Nanobody mutations against a small EDRK-rich factor-like protein

The target is the small EDRK-rich factor-like N-terminal domain-containing protein of Flavilitoribacter nigricans, or possibly one domain of it: MAASAQTATPKVADRQVNQQKRIIKGAKDGEVSKKEAVRLERQQKRINRSKKRAKADGEVTKKERAKLHARQNKASRNIKRAKKNNN

The starting nanobody is: QVQLQESGGGLVQPGGSLTLSCAASGYVFWLYTMGWFRQAPGKENEGVAAIGGIDGDTTYADSVKGRFTISRDNAKDTVYLRMNSLKPEDTAIYYCASAYFLSLDPSEYNYWGQGTQVTVSS

Predicted starting complex, target first:
């Protein structure tokens, strides 16, 4: 990897904002149903709680950050799937 | 552009009641968490109450539990804070704010209103 997490790999917090924007836009545009938006939002809330717990233990370790990104990868796929299901 | 406008502040006697309103525009209101925060002179901004957009989950600061109720009307894009049994300690500028996630931490809030003054005095 040629760049740091700040310049090449989005931070967990930046991904949270971007995924929330995707859910909101999908719901606004009608691509994501209200029930699917609720499910996706609950997943975002679980990820946010995990982030807070990891930060409360001190500095977020590389292992903890990798786990958060893995959960965000799954959330990203779920957002994409929800948009396809309602098209 | 997201805009939040508080109203309903004023002067009230101890033991009295007051309801604050916050009108929101410029976004998909029902998807956002809304919160009420307050700041008294010389004190840090503190979370008072928050309500989730989709679930409607609520959380309250311990100092206001049982006295304050947060609610929302998604048809009017408005969040409310009903304040009962008011004390002089509740005197502050109250701010409406919006976030992605339920929280009483002001640093997690993205959009802020201008504030409305609540004064509890004889």
């Amino acid at each position: 990897m040629a760049a740091s997490a700040q310049t090449a790999t989005p931070k967990v917090a930046d991904r949270q904002v971007n995924q929330q924007k995707r859910i909101i836009k999908g719901a606004k545009d009608g691509e994501v149903s209200k029930k699917e938006a609720v499910r996706l939002e609950r997943q975002q809330k679980r990820i946010n709680r995990s982030k807070k717990r990891a930060k409360a233990d001190g500095e977020v370790t590389k292992k903890e950050r990798a786990k958060l990104h893995a959960r965000q990868n799954k959330a990203s796929r779920n957002i994409k799937r929800a948009k396809k299901n309602n098209n | 552009q997201v805009q939040l406008q508080e109203s309903g502040g004023g002067l009230v006697q101890p033991g009295g009641s007051l309801t604050l309103s916050c009108a929101a525009s410029g976004y998909v209101f029902w998807l956002y968490t809304m919160g009420w925060f307050r700041q008294a002179p010389g004190k840090e901004n503190e979370g008072v109450a928050a309500i989730g957009g989709i679930d409607g989950d609520t959380t309250y600061a311990d100092s206001v539990k049982g006295r304050f109720t947060i609610s929302r009307d998604n048809a009017k894009d408005t969040v409310y804070l009903r304040m009962n049994s008011l004390k002089p300690e509740d005197t502050a500028i109250y701010y409406c704010a919006s976030a992605y996630f339920l929280s009483l931490d002001p640093s997690e809030y993205n959009y802020w209103g201008q504030g409305t003054q609540v004064t509890v005095s004889s």

The site is a helical surface from target Gln16 to Asn48, mixing charged and polar residues with small and branched hydrophobic ones. All structures and outcomes here come from a model, and none from experiment. Numbering is sequential along each chain, without an antibody scheme. Mutations are always in the binder, and each variant is built on and compared with the reference, the best design so far.

What do I54V in CDR2 and L102D in CDR3 do? The starting design has no reliable placement, so neither old residue has known contacts.

Prediction: The pair is expected to help and becomes the reference. Val54 rests against target Val38 and Glu41, while Asp102 forms a salt bridge with Lys45 and a backbone hydrogen bond with Lys52. An acid plausibly suits this lysine-rich stretch, though either mutation could be responsible.

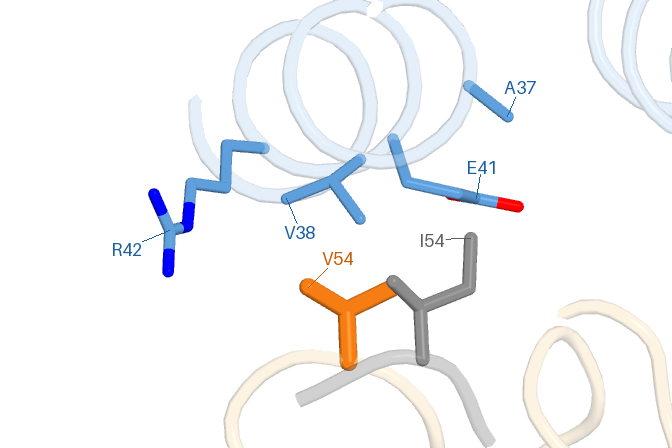
I54V near target Val38 and Glu41, with the old side chain gray, the new one orange and target residues blue. The close-ups each come from a single predicted structure, whose polar contacts are dashed; the text goes by what most predictions agree on, which may be fewer bonds.

What about M34I in CDR1, where methionine makes no lasting target contact?

Prediction: The variant is more likely to bind, by the model, and takes over as reference. Ile34 makes no lasting contact either, but binder Val54 now reaches target Arg42. The effect may be indirect, through loop support.

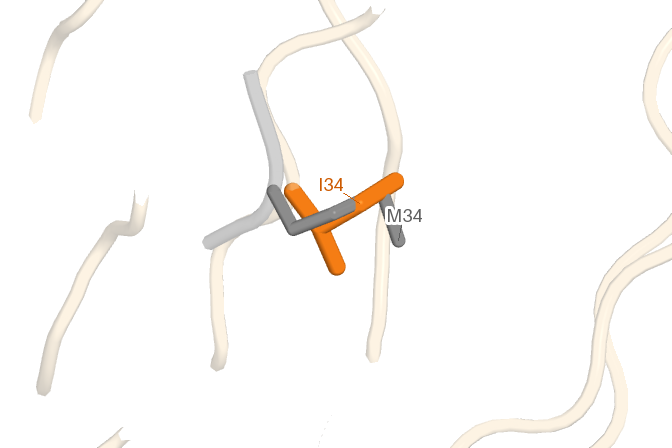
M34I, with no target residue near enough to draw.

How do G53D and D55Y fare? Gly53 grazes target Lys45, and Asp55 forms a salt bridge with Arg42.

Prediction: They are expected to hurt badly and are dropped. Asp53 pairs with target Lys45 but lies against the like charge of Glu41. Tyr55 hydrogen-bonds to Arg42 without replacing the charge pairing. Repulsion and the lost bridge may both contribute.

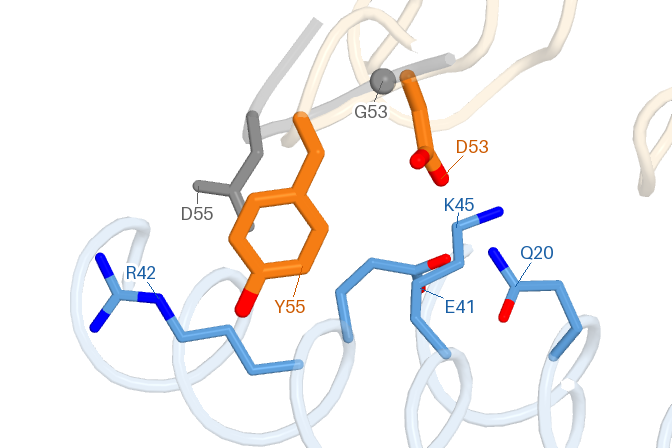
G53D and D55Y with target Glu41, Arg42 and Lys45.

What follows from W30Y, V54G and D102G? Trp30 lies against target Lys34, Ala37 and Val38, Val54 against Val38, Glu41 and Arg42, and Asp102 has a backbone hydrogen bond with Lys52.

Prediction: By the model, binding is more likely, making this the reference. Tyr30 keeps Lys34 and Ala37, while both glycines contribute little or no contact. Binder Leu31 gains a backbone hydrogen bond to target Gln20 and packing on Ala37, and binder Tyr32 bonds to Lys28, although some packing is lost elsewhere. CDR1 may sit better, but no single mutation can be credited.

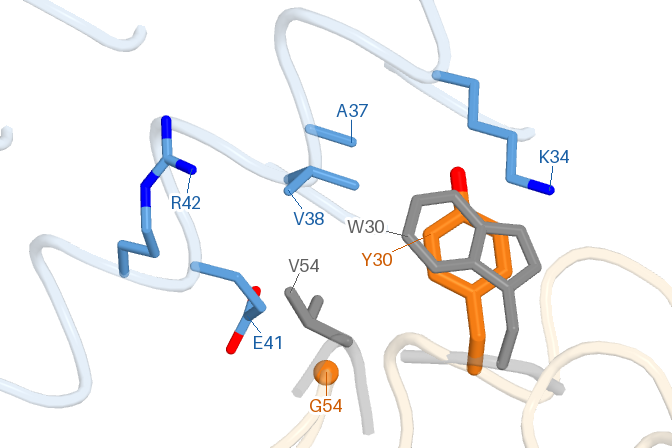
W30Y and V54G with target Lys34, Ala37, Val38 and Glu41.

What happens with G53T and G54V, replacing glycines that only brush target Glu41?

Prediction: These mutations are expected to help, giving a new reference. Thr53 packs against and hydrogen-bonds to Glu41, and makes a backbone hydrogen bond with Lys45. Val54 covers Val38, Glu41 and Arg42. Binder Asp57 shifts its salt bridge from target Lys52 to Lys45. Short branched side chains seem to fit here, with threonine offering the acid a neutral partner.

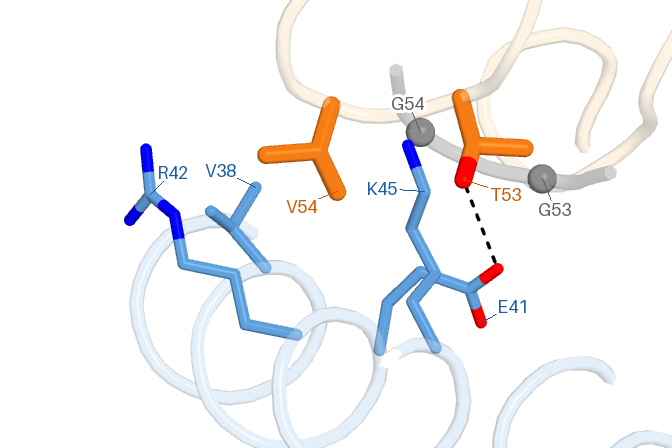
G53T and G54V with target Val38, Glu41, Arg42 and Lys45.

What is the effect of G52L and D57E? Gly52 skims target Lys45, with which Asp57 forms its salt bridge.

Prediction: The model makes this variant less likely to bind, so the reference stays. Leu52 hardly reaches target Asn48, Glu57 pairs with Lys52 instead, and binder Val54 loses Arg42. The longer side chains may shift CDR2.

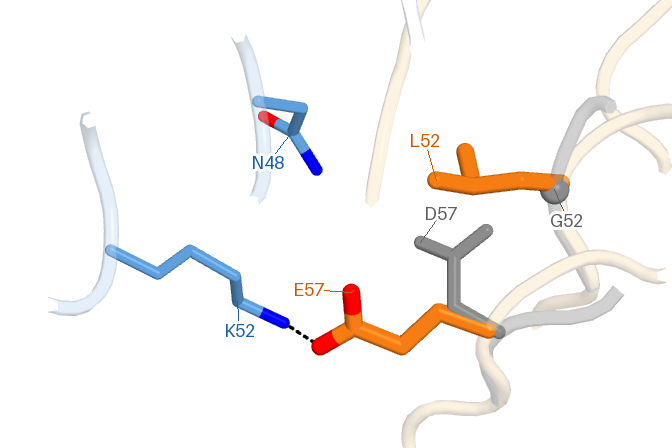
G52L and D57E near target Asn48 and Lys52, with the old binder laid onto the new pose.

How does the design respond to Y30W and T53G? Tyr30 contacts target Lys34 and Ala37, and Thr53 bonds to Glu41 and Lys45.

Prediction: Both are discarded, as they are expected to hurt greatly. No convincing placement remains. Losing threonine's hydrogen bonds may matter, yet Trp30 and Gly53 docked earlier alongside binder Asp102, so context appears important.

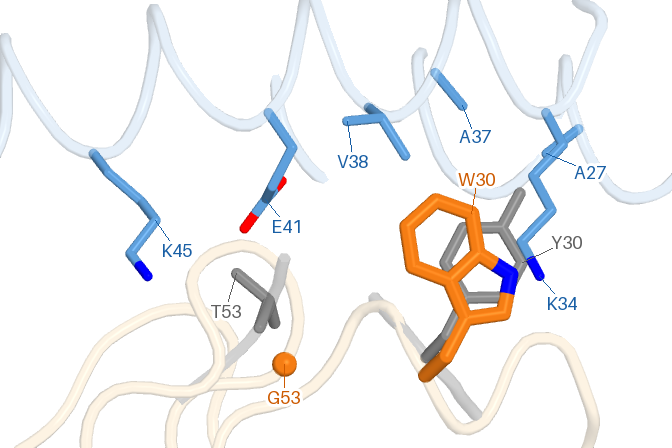
Y30W and T53G on the reference pose, near target Lys34, Ala37, Glu41 and Lys45.

What comes of Y32F, D55Y and F101S? Tyr32 leans on target Ile24, Asp55 grazes Arg42 and Lys45, and Phe101 spans Gln16, Gln20, Gln44 and Asn48.

Prediction: Binding is far less likely, by the model, and the reference stands. The variant cannot be placed with confidence. Removing the broad Phe101 ring is a plausible cause, though Tyr55 also appeared in an earlier setback.

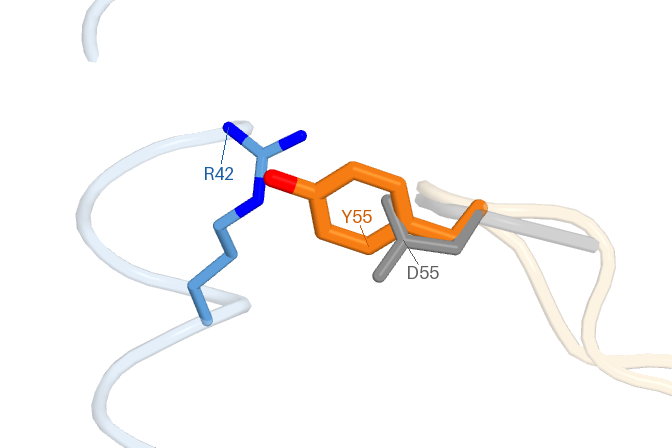
D55Y on the reference pose, beside target Arg42.

Where do Y27W, V28Y and V54F lead? Tyr27 touches target Lys28, Val28 touches Ala27 and Lys28, and Val54 covers Val38, Glu41 and Arg42.

Prediction: The set is expected to hurt considerably and is not kept. Trp27 moves to target Ala27, Ser33, Lys34 and Ala37, Tyr28 retains only Lys28, and Phe54 loses Arg42. Binder Asp57 loses its salt bridge. The added bulk probably disturbs the fit.

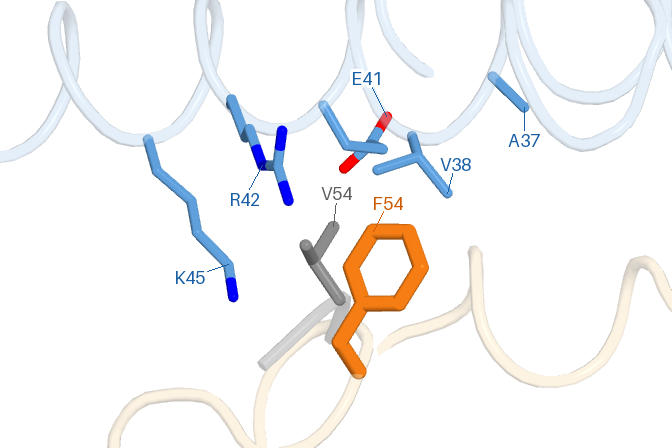
V54F with target Val38, Glu41 and Arg42.

What do Y30R and D55L bring? Tyr30 rests on target Lys34 and Ala37, and Asp55 lies just within reach of Arg42 and Lys45.

Prediction: This variant is much less likely to bind, by the model, and is set aside. It has no dependable pose. Adding a positive charge and removing a negative one probably suits these basic neighbours poorly.

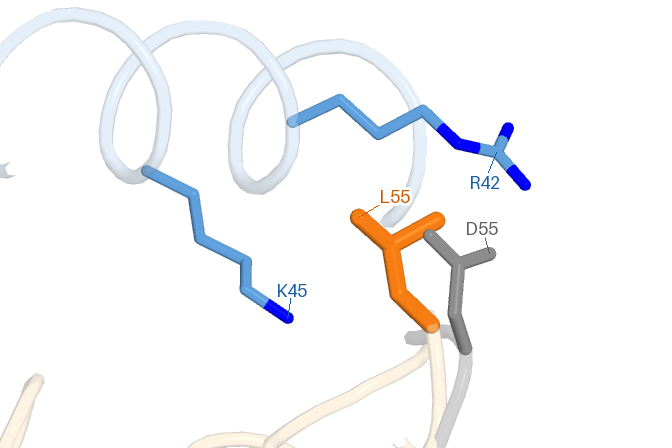
D55L on the reference pose, near target Arg42 and Lys45.

How do V54I and D57R perform? Val54 contacts target Val38, Glu41 and Arg42, and Asp57 pairs with Lys45.

Prediction: Expected to hurt severely, the pair is left behind. Ile54 keeps only Val38, Arg57 finds no stable partner, and binder Thr53 loses its Glu41 packing and Lys45 bond. Charge reversal beside the lysine may push CDR2 away.

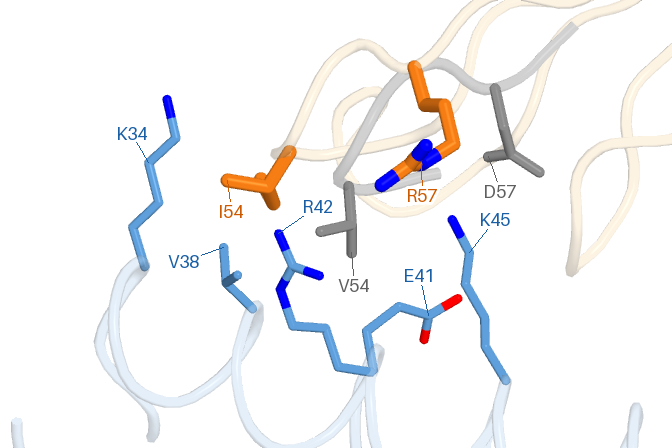
V54I and D57R with target Val38, Glu41, Arg42 and Lys45.

What does Y32K do alone, where tyrosine lies against target Ile24?

Prediction: It is expected to hurt a great deal, so Tyr32 stays. The model finds no reliable placement. A flexible, charged lysine is presumably a poor substitute for a ring over isoleucine.

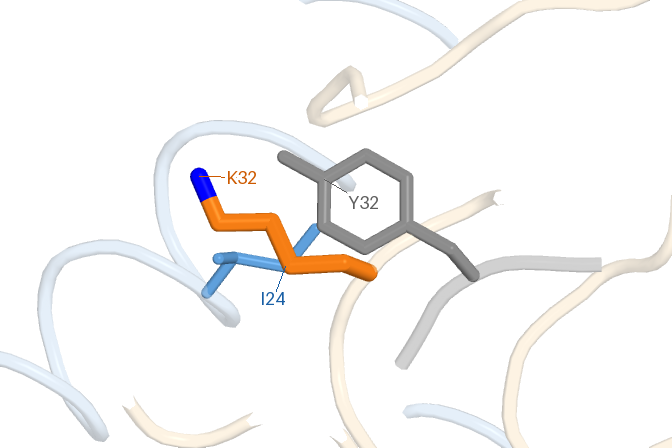
Y32K on the reference pose, beside target Ile24.

What of Y27K, L31N and F101S? Tyr27 touches target Lys28. Leu31 has a backbone hydrogen bond with Gln20 and nestles against Ile23, Ile24, Ala37 and Glu41. Phe101 covers Gln16, Gln20, Gln44 and Asn48.

Prediction: The model rates binding far less likely, leaving the reference unchanged. No clear pose emerges. All three mutations trade packing surface for polarity, which may explain the loss.

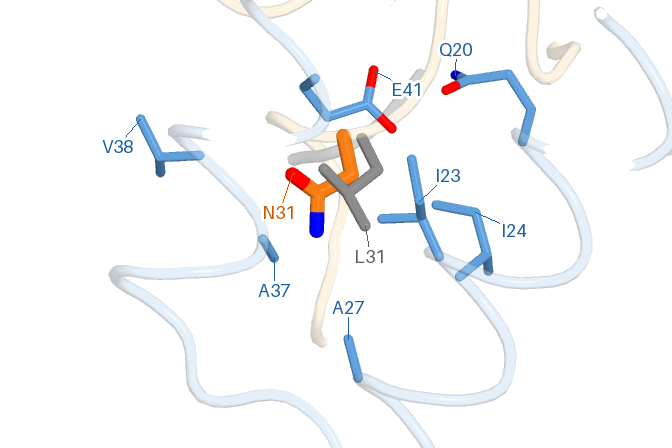
L31N on the reference pose, among target Gln20, Ile23, Ile24 and Ala37.

What results from Y30T and T53L? Tyr30 covers target Lys34 and Ala37, while Thr53 bonds to Glu41 and Lys45.

Prediction: They are expected to hurt heavily and go no further. The placement becomes uncertain. Threonine may be too short at 30, and leucine at 53 has no hydroxyl for Glu41.

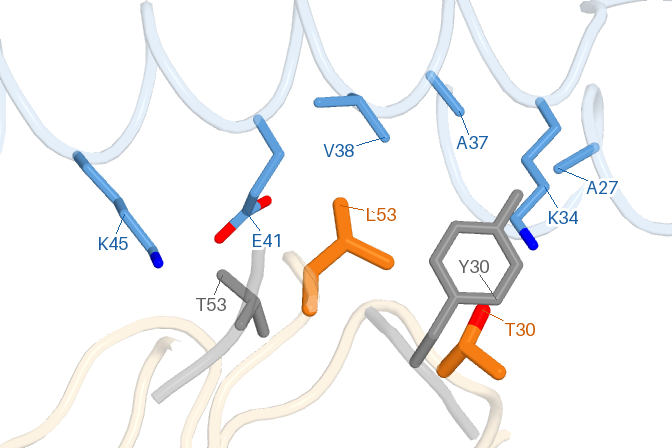
Y30T and T53L on the reference pose, near target Lys34, Ala37 and Glu41.

How do V54G and N110D turn out? Val54 sits against target Val38, Glu41 and Arg42, and Asn110 in CDR3 has no persistent contact.

Prediction: Much less likely to bind, by the model, this variant is dropped. It lacks a reliable pose. Lost valine packing could matter, but Gly54 was tolerated earlier beside Gly53, and Asp110 may share responsibility.

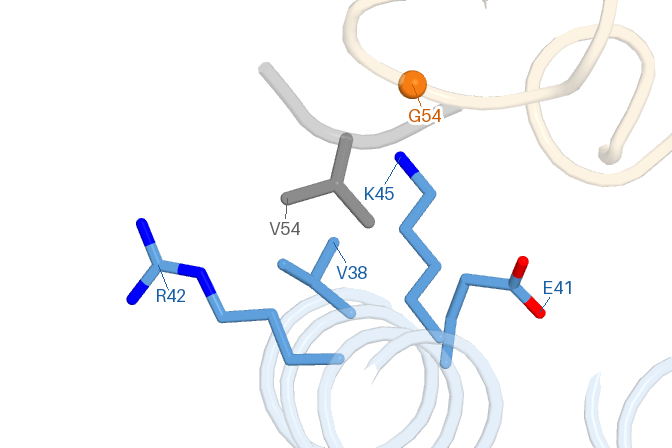
V54G on the reference pose, near target Val38, Glu41 and Arg42.

What happens with L31F alone? Leucine lies among target Ile23, Ile24, Ala37 and Glu41, with a backbone hydrogen bond to Gln20.

Prediction: The mutation is expected to hurt sharply, so Leu31 is retained. The model cannot settle on a placement. Phenylalanine is also hydrophobic, which suggests that size and shape matter here.

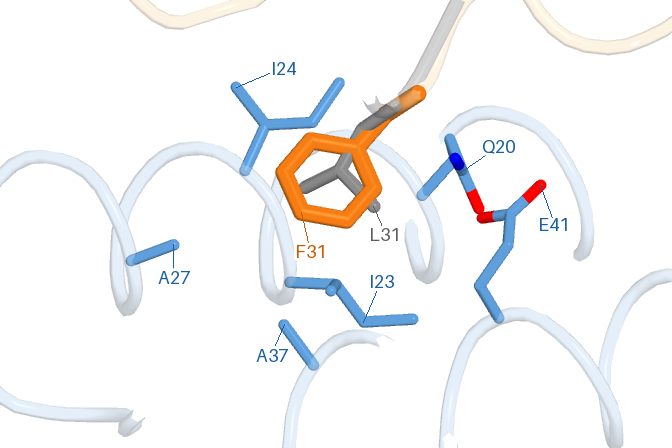
L31F on the reference pose, among target Ile23, Ile24, Ala37 and Glu41.

The best design overall carries W30Y, M34I, G53T, I54V and L102G. By the model, it has a well-defined interface and is far more likely to bind than the start: QVQLQESGGGLVQPGGSLTLSCAASGYVFYLYTIGWFRQAPGKENEGVAAIGTVDGDTTYADSVKGRFTISRDNAKDTVYLRMNSLKPEDTAIYYCASAYFGSLDPSEYNYWGQGTQVTVSS

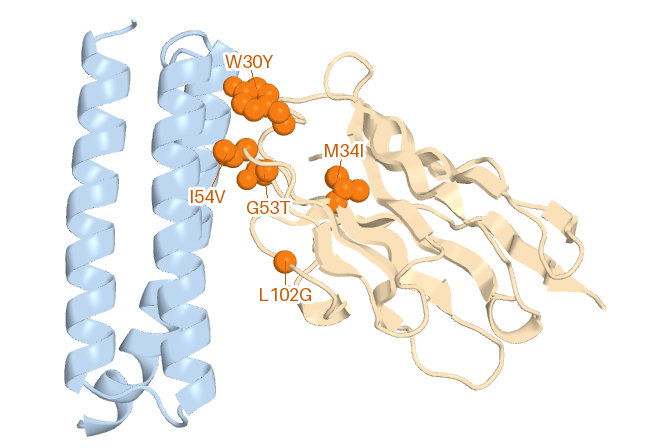
The final complex, with the target pale blue, the binder pale orange and side chains differing from the start as orange spheres.

The predictions favor close-fitting hydrophobic side chains in CDR1: leucine at 31 against target Ile23, Ile24 and Ala37, and tyrosine at 32 over Ile24. Binder Tyr27, Val28 and Tyr30 extend the contact toward target Ala27, Lys28 and Lys34. In CDR3, binder Tyr100 covers target Val17, Gln20, Lys21 and Ile24, while the Phe101 ring lies across glutamines and Asn48.

In CDR2 they favor short side chains: a hydroxyl at 53 for target Glu41, valine at 54 against Val38 and Arg42, and aspartate at 57 for Lys45. They disfavor enlarging Leu31 or replacing Tyr32 with lysine. Less certainly, since these mutations came in groups, they argue against positive charges facing target lysines, an acid beside Glu41, extra bulk in CDR2, and giving up binder Asp55 or Phe101.